# Side-chain swaps in a minibinder for a hydrogenase expression/formation protein

The target is a hydrogenase expression/formation protein from Selenomonadaceae, possibly one domain of it. Its binding site spans loops, a strand and helices, mixing hydrophobic patches with acidic side chains.

Target sequence: MKSIYDEIVPVAPVTVLGIGNIILRDEGFGVRAMEYLEEHYSFPQEVRLLDGGTLGPELLHFVTGTEKLLILDAVAGDAAPGTVYRFENDAVMAHFQEKMSSHEIGIQDVLAWLTVTGRSIPNVVVLGMQPYELTAGLTLSPEMAAALPSFAHRAVEELVRFGVIPKERSVQRRQTA

Starting binder, 63 residues: MRLTRDEWLEAAQQYARRKGFDVSDEEILRYVRGAGLDPNDLDSLQYLFDFYRRLRYRELLAN

All structures and binding effects described here are computed, not measured. Each step is made on the running best and compared with it.

## Contacts from helices 1 and 3

In step 1, the binder swap R18N ranks worse. R18, in helix 1, packs against target E35 and forms a salt bridge with it, whereas N18 keeps no stable contact. The shorter, neutral side chain probably lacks both the reach and the charge.

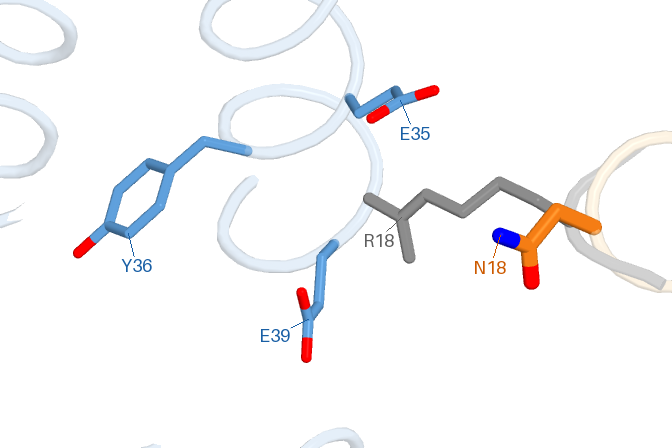
R18N near target E35, Y36 and E39, with the old side chain in gray, the new one in orange and target residues in blue. Only one of the repeated predictions is pictured each time, with dashes for its possible hydrogen bonds; the text goes by what most predictions agree on, which may be fewer bonds.

Step 2, L42T, is strongly disfavored by the calculation. Binder L42, in helix 3, lies against target I23, A136 and L138, and with threonine no reliable binding pose emerges. A smaller, more polar residue likely covers this hydrophobic patch poorly.

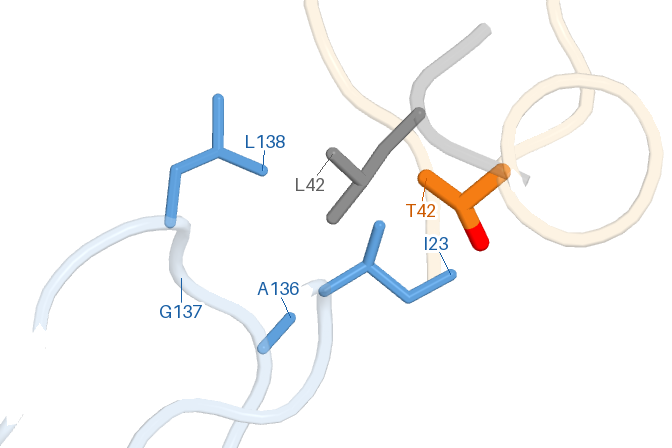
L42T beside target I23, A136, G137 and L138.

Step 3 introduces D50K, which ranks far worse. Binder D50, in helix 3, rests against target L55, and the lysine variant cannot be placed with confidence. That modest contact does not explain so large an effect.

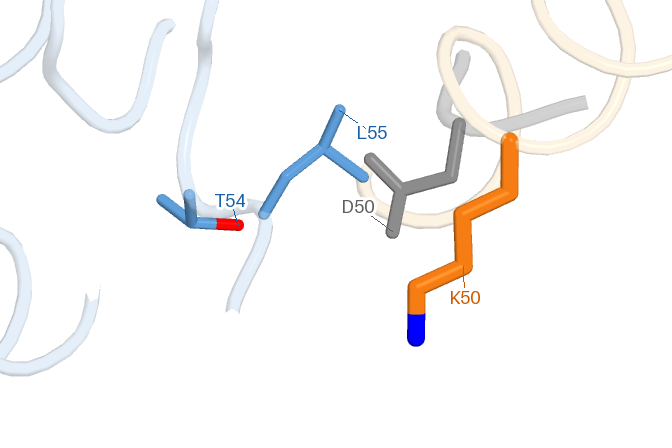
D50K near target T54 and L55, with the variant laid onto the earlier design's pose.

With D50L in step 4, the design underperforms badly in silico. Leucine might seem a natural partner for target L55, yet the pose is again uncertain. The aspartate itself may matter, perhaps by balancing nearby arginines on the binder's own helix.

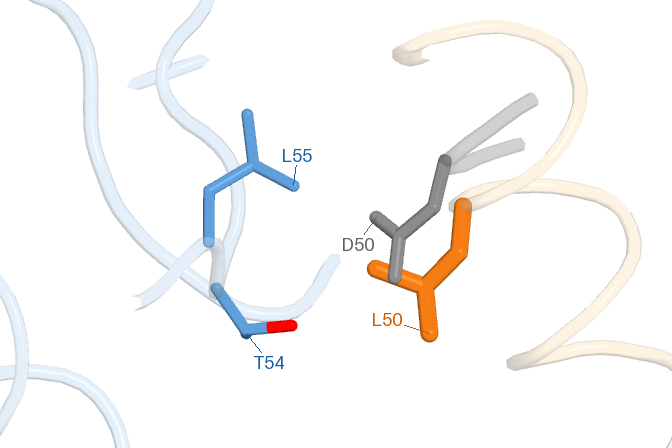
D50L near target T54 and L55, with the variant overlaid on the earlier pose.

## The surface around target D51

Step 5, Y15F, is favored by the calculation and becomes the running best. In helix 1, the phenylalanine keeps the tyrosine's packing on target I22 but gives up its hydrogen bond to target D51. Meanwhile, binder Y57 gains a hydrogen bond to the D51 backbone, and binder L61 meets target F62. The ring appears to be the useful part of residue 15.

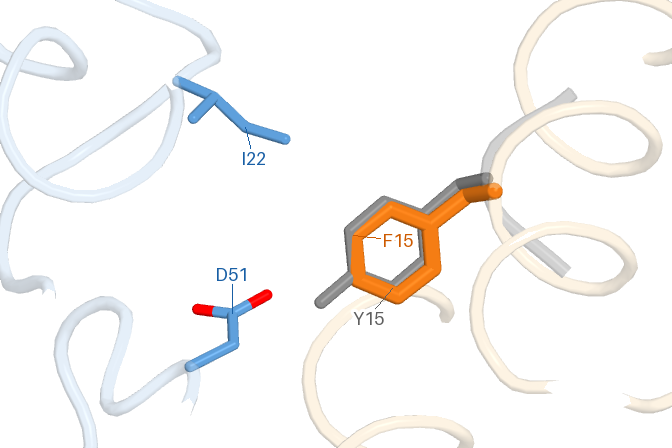
Y15F beside target I22 and D51.

Step 6 combines Y57L and N63R, and the pair outperforms the running best in silico, so both are kept. In helix 3, L57 retains the contact with target F62 and loses the backbone hydrogen bond to D51. Terminal residue 63 has no lasting target contact in either form. Leucine is chemically suited to the F62 surface, but neither swap can be credited alone.

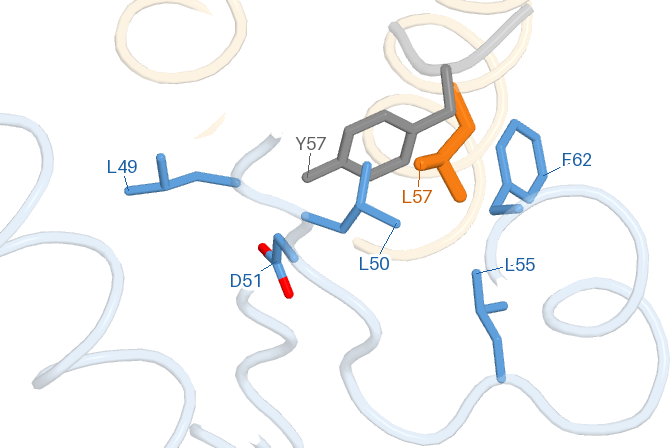
Y57L among target L49, L50, D51, L55 and F62.

In step 7, L42P with L57F makes the design far less likely to bind, by the model. The binder's leucines had contacted target I23, A136 and L138 (from position 42) and F62 (from 57), and the variant has no dependable pose. Proline could distort helix 3 and uncover the patch, although the phenylalanine's share is unknown.

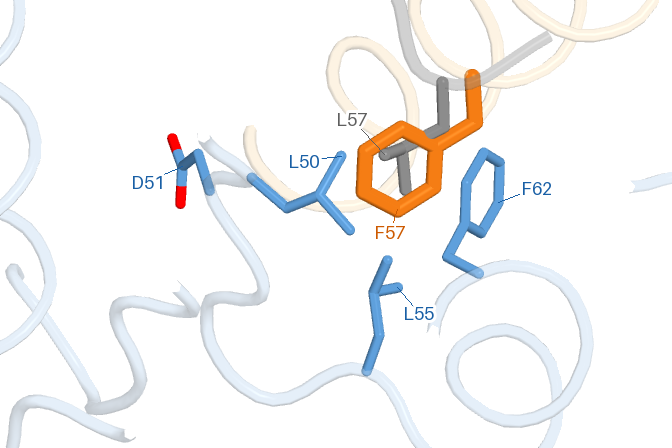
L57F near target L50, D51, L55 and F62.

## Helix 1 and the acidic patch

Step 8, K19R, ranks better and is carried forward. In the running best, K19 packs on target D51 and pairs with its charge, while R19 forms salt bridges to both D51 and E35. The broad guanidinium group plausibly spans these acids more easily. Binder R56 also gains a salt bridge to target E38, and binder L57 reaches target L50.

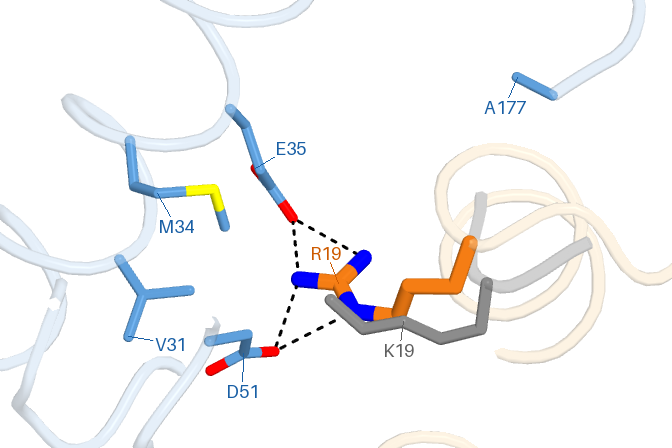
K19R among target V31, M34, E35, D51 and A177.

The calculation heavily disfavors step 9, R19Y. Tyrosine packs on target D51 and hydrogen-bonds to it, but the salt bridges disappear. Although binder D50 settles against target L55, binder F49, R56 and L57 lose their contacts with target L138, E38 and L50, respectively. A neutral hydrogen bond seems a poor substitute for positive charge here.

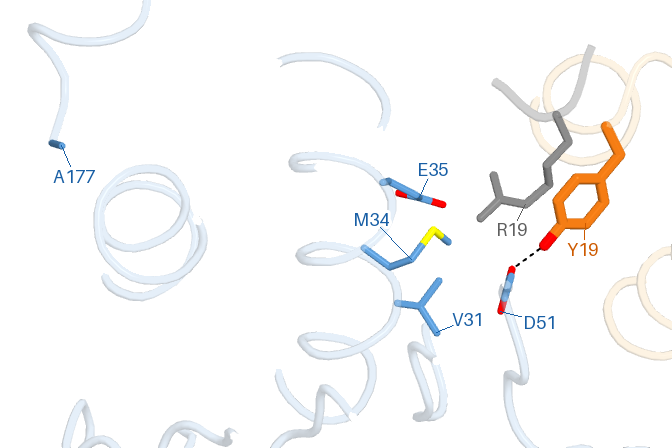
R19Y among target V31, M34, E35, D51 and A177.

R18E, in step 10, ranks much worse. Binder R18 by now forms salt bridges with target E35 and E39, despite lying near the positive target R32. Glutamate loses these and puts a negative charge beside E35. Repulsion would explain why reversing the charge costs more than neutralizing it did in step 1.

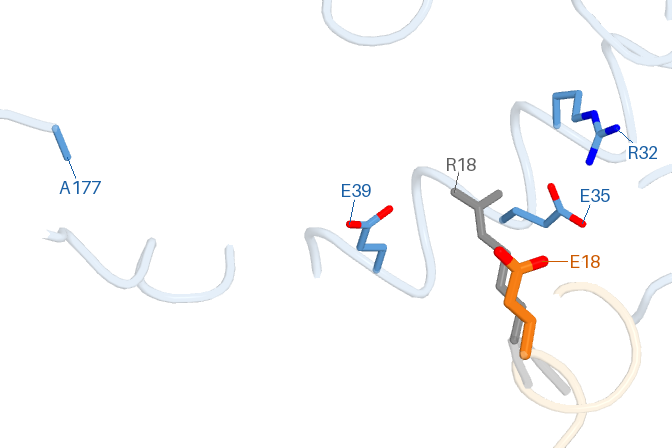
R18E near target R32, E35, E39 and A177.

Step 11, A16R, underperforms by a wide margin in silico. Neither side chain at this helix 1 position holds a contact with the target, though the salt bridge from binder R56 to target E38 is lost. The contacts leave the size of the drop unexplained, but a bulky residue may disturb the binder's own packing.

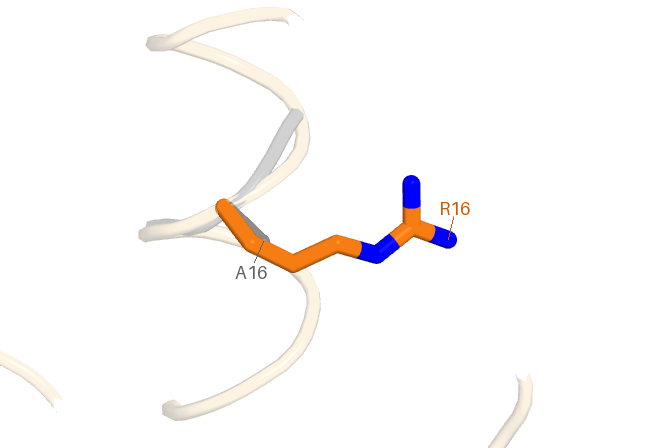
A16R, with no target residue close enough to be drawn.

## The middle of helix 3 and the binder's loops

In step 12, R53Y is much less likely to bind, by the model. Binder R53 lies across target D51, G53 and L55 and forms a salt bridge with D51. Tyrosine yields no trustworthy pose, suggesting that a rigid, neutral ring cannot replace a flexible chain with a charged tip.

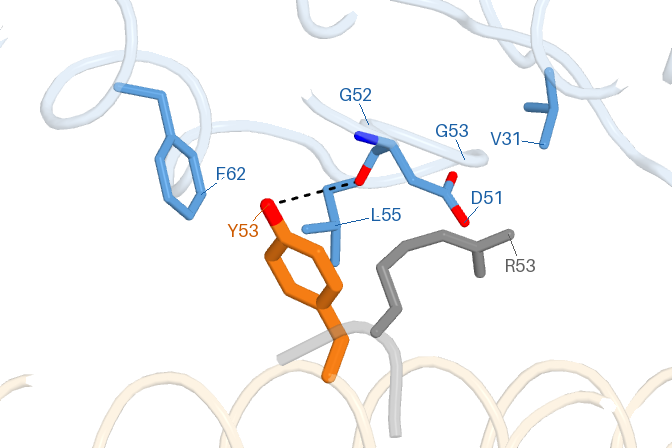
R53Y among target V31, D51, G52, G53, L55 and F62.

Step 13 pairs F21D with D50N and ranks far worse. Binder loop residue 21 stays clear of the target. Where D50 only grazes target L55, N50 packs on it and hydrogen-bonds to target T54. Binder L57 and L61 gain contact with target H61, but the binder's contacts with target L138, E38 and L50 lapse as in step 9. Losing the acid at 50 or destabilizing the fold at 21 could each be responsible.

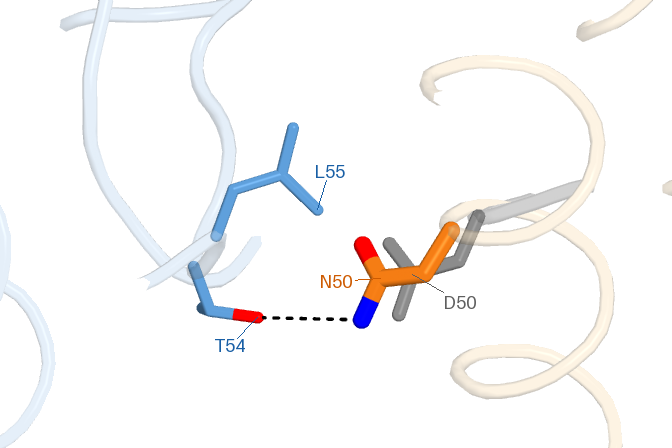
D50N beside target T54 and L55.

Step 14, L37R, ranks about the same and is not kept. This binder loop position has no persistent target contact before or after. The salt bridge between binder R56 and target E38 disappears again, so its loss alone is unlikely to explain the drops in other steps.

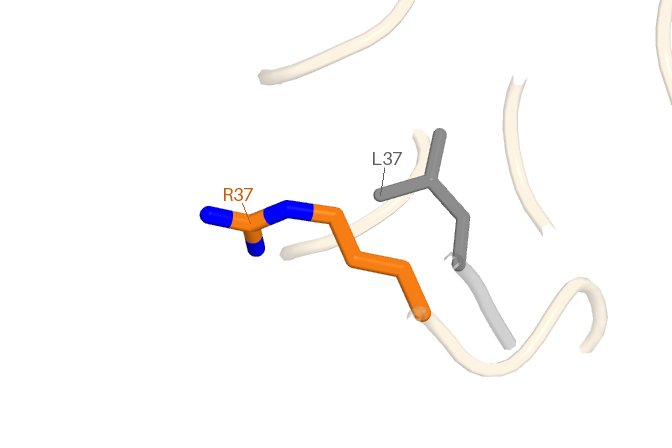
L37R, with no target residue near enough to be shown.

R53P, in step 15, is sharply disfavored by the calculation, and no convincing pose remains. Like tyrosine, proline removes the charge that pairs with target D51. It also cannot reach across target G53 and L55, and it probably bends helix 3.

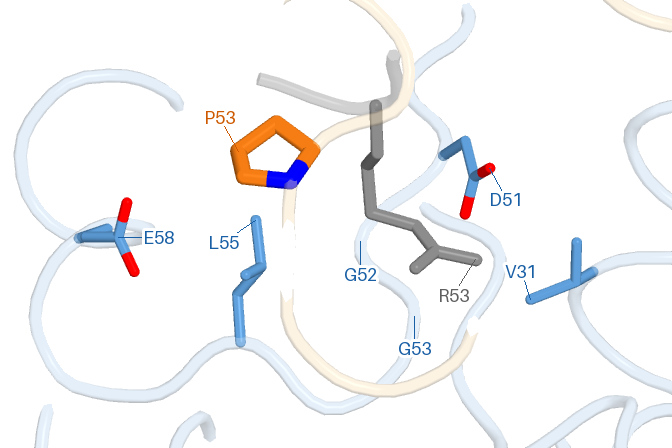
R53P near target V31, D51, G52, G53, L55 and E58, with the variant laid onto the earlier design's pose.

## The end of helix 3

Step 16, L60I with L61A, outperforms the running best in silico and replaces it. Binder L60 only brushes target L49 and L50, whereas I60 packs on target R48 and L50. Binder A61 keeps the contact with target F62 despite its smaller size. Together they may seat the helix end more snugly, but their separate effects are unresolved.

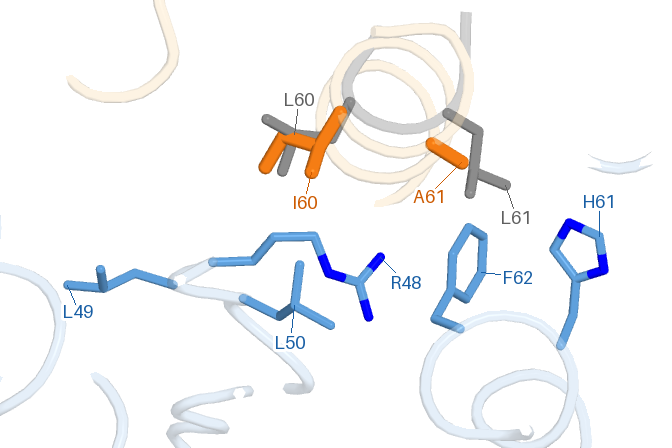
L60I and L61A beside target R48, L49, L50, H61 and F62.

## The resulting interface

The design from step 16 is the best overall. It carries Y15F, K19R, Y57L, L60I, L61A and N63R, ranks far better than the start, and has a confidently predicted interface.

Final binder: MRLTRDEWLEAAQQFARRRGFDVSDEEILRYVRGAGLDPNDLDSLQYLFDFYRRLRLREIAAR

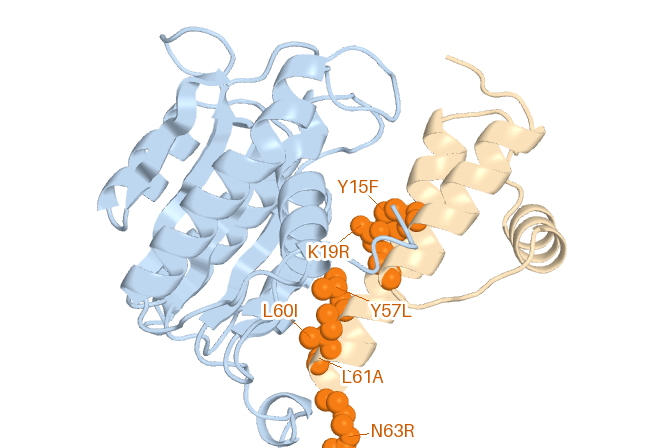
The whole final complex, with the target in pale blue, the binder in pale orange and side chains that differ from the start as orange spheres.

The predictions favor a binder that covers separate hydrophobic patches and supplies positive charge between them. Binder F15, L42 and F49 cover the patch around target I22, I23 and L138, with L45 contributing. Binder L57, I60 and A61 present aliphatic side chains to target L50 and F62. Arginine is favored at binder positions 18, 19 and 53, facing target E35 and D51. Binder R54 and R56 pair with target E58 and E38, although R54 is untested and the R56 bridge appears dispensable.

The calculations argue against removing the charge at 18, 19 or 53, placing a small polar residue at 42, or putting proline in helix 3. They also favor keeping binder A16 and D50, even though neither has much contact with the target.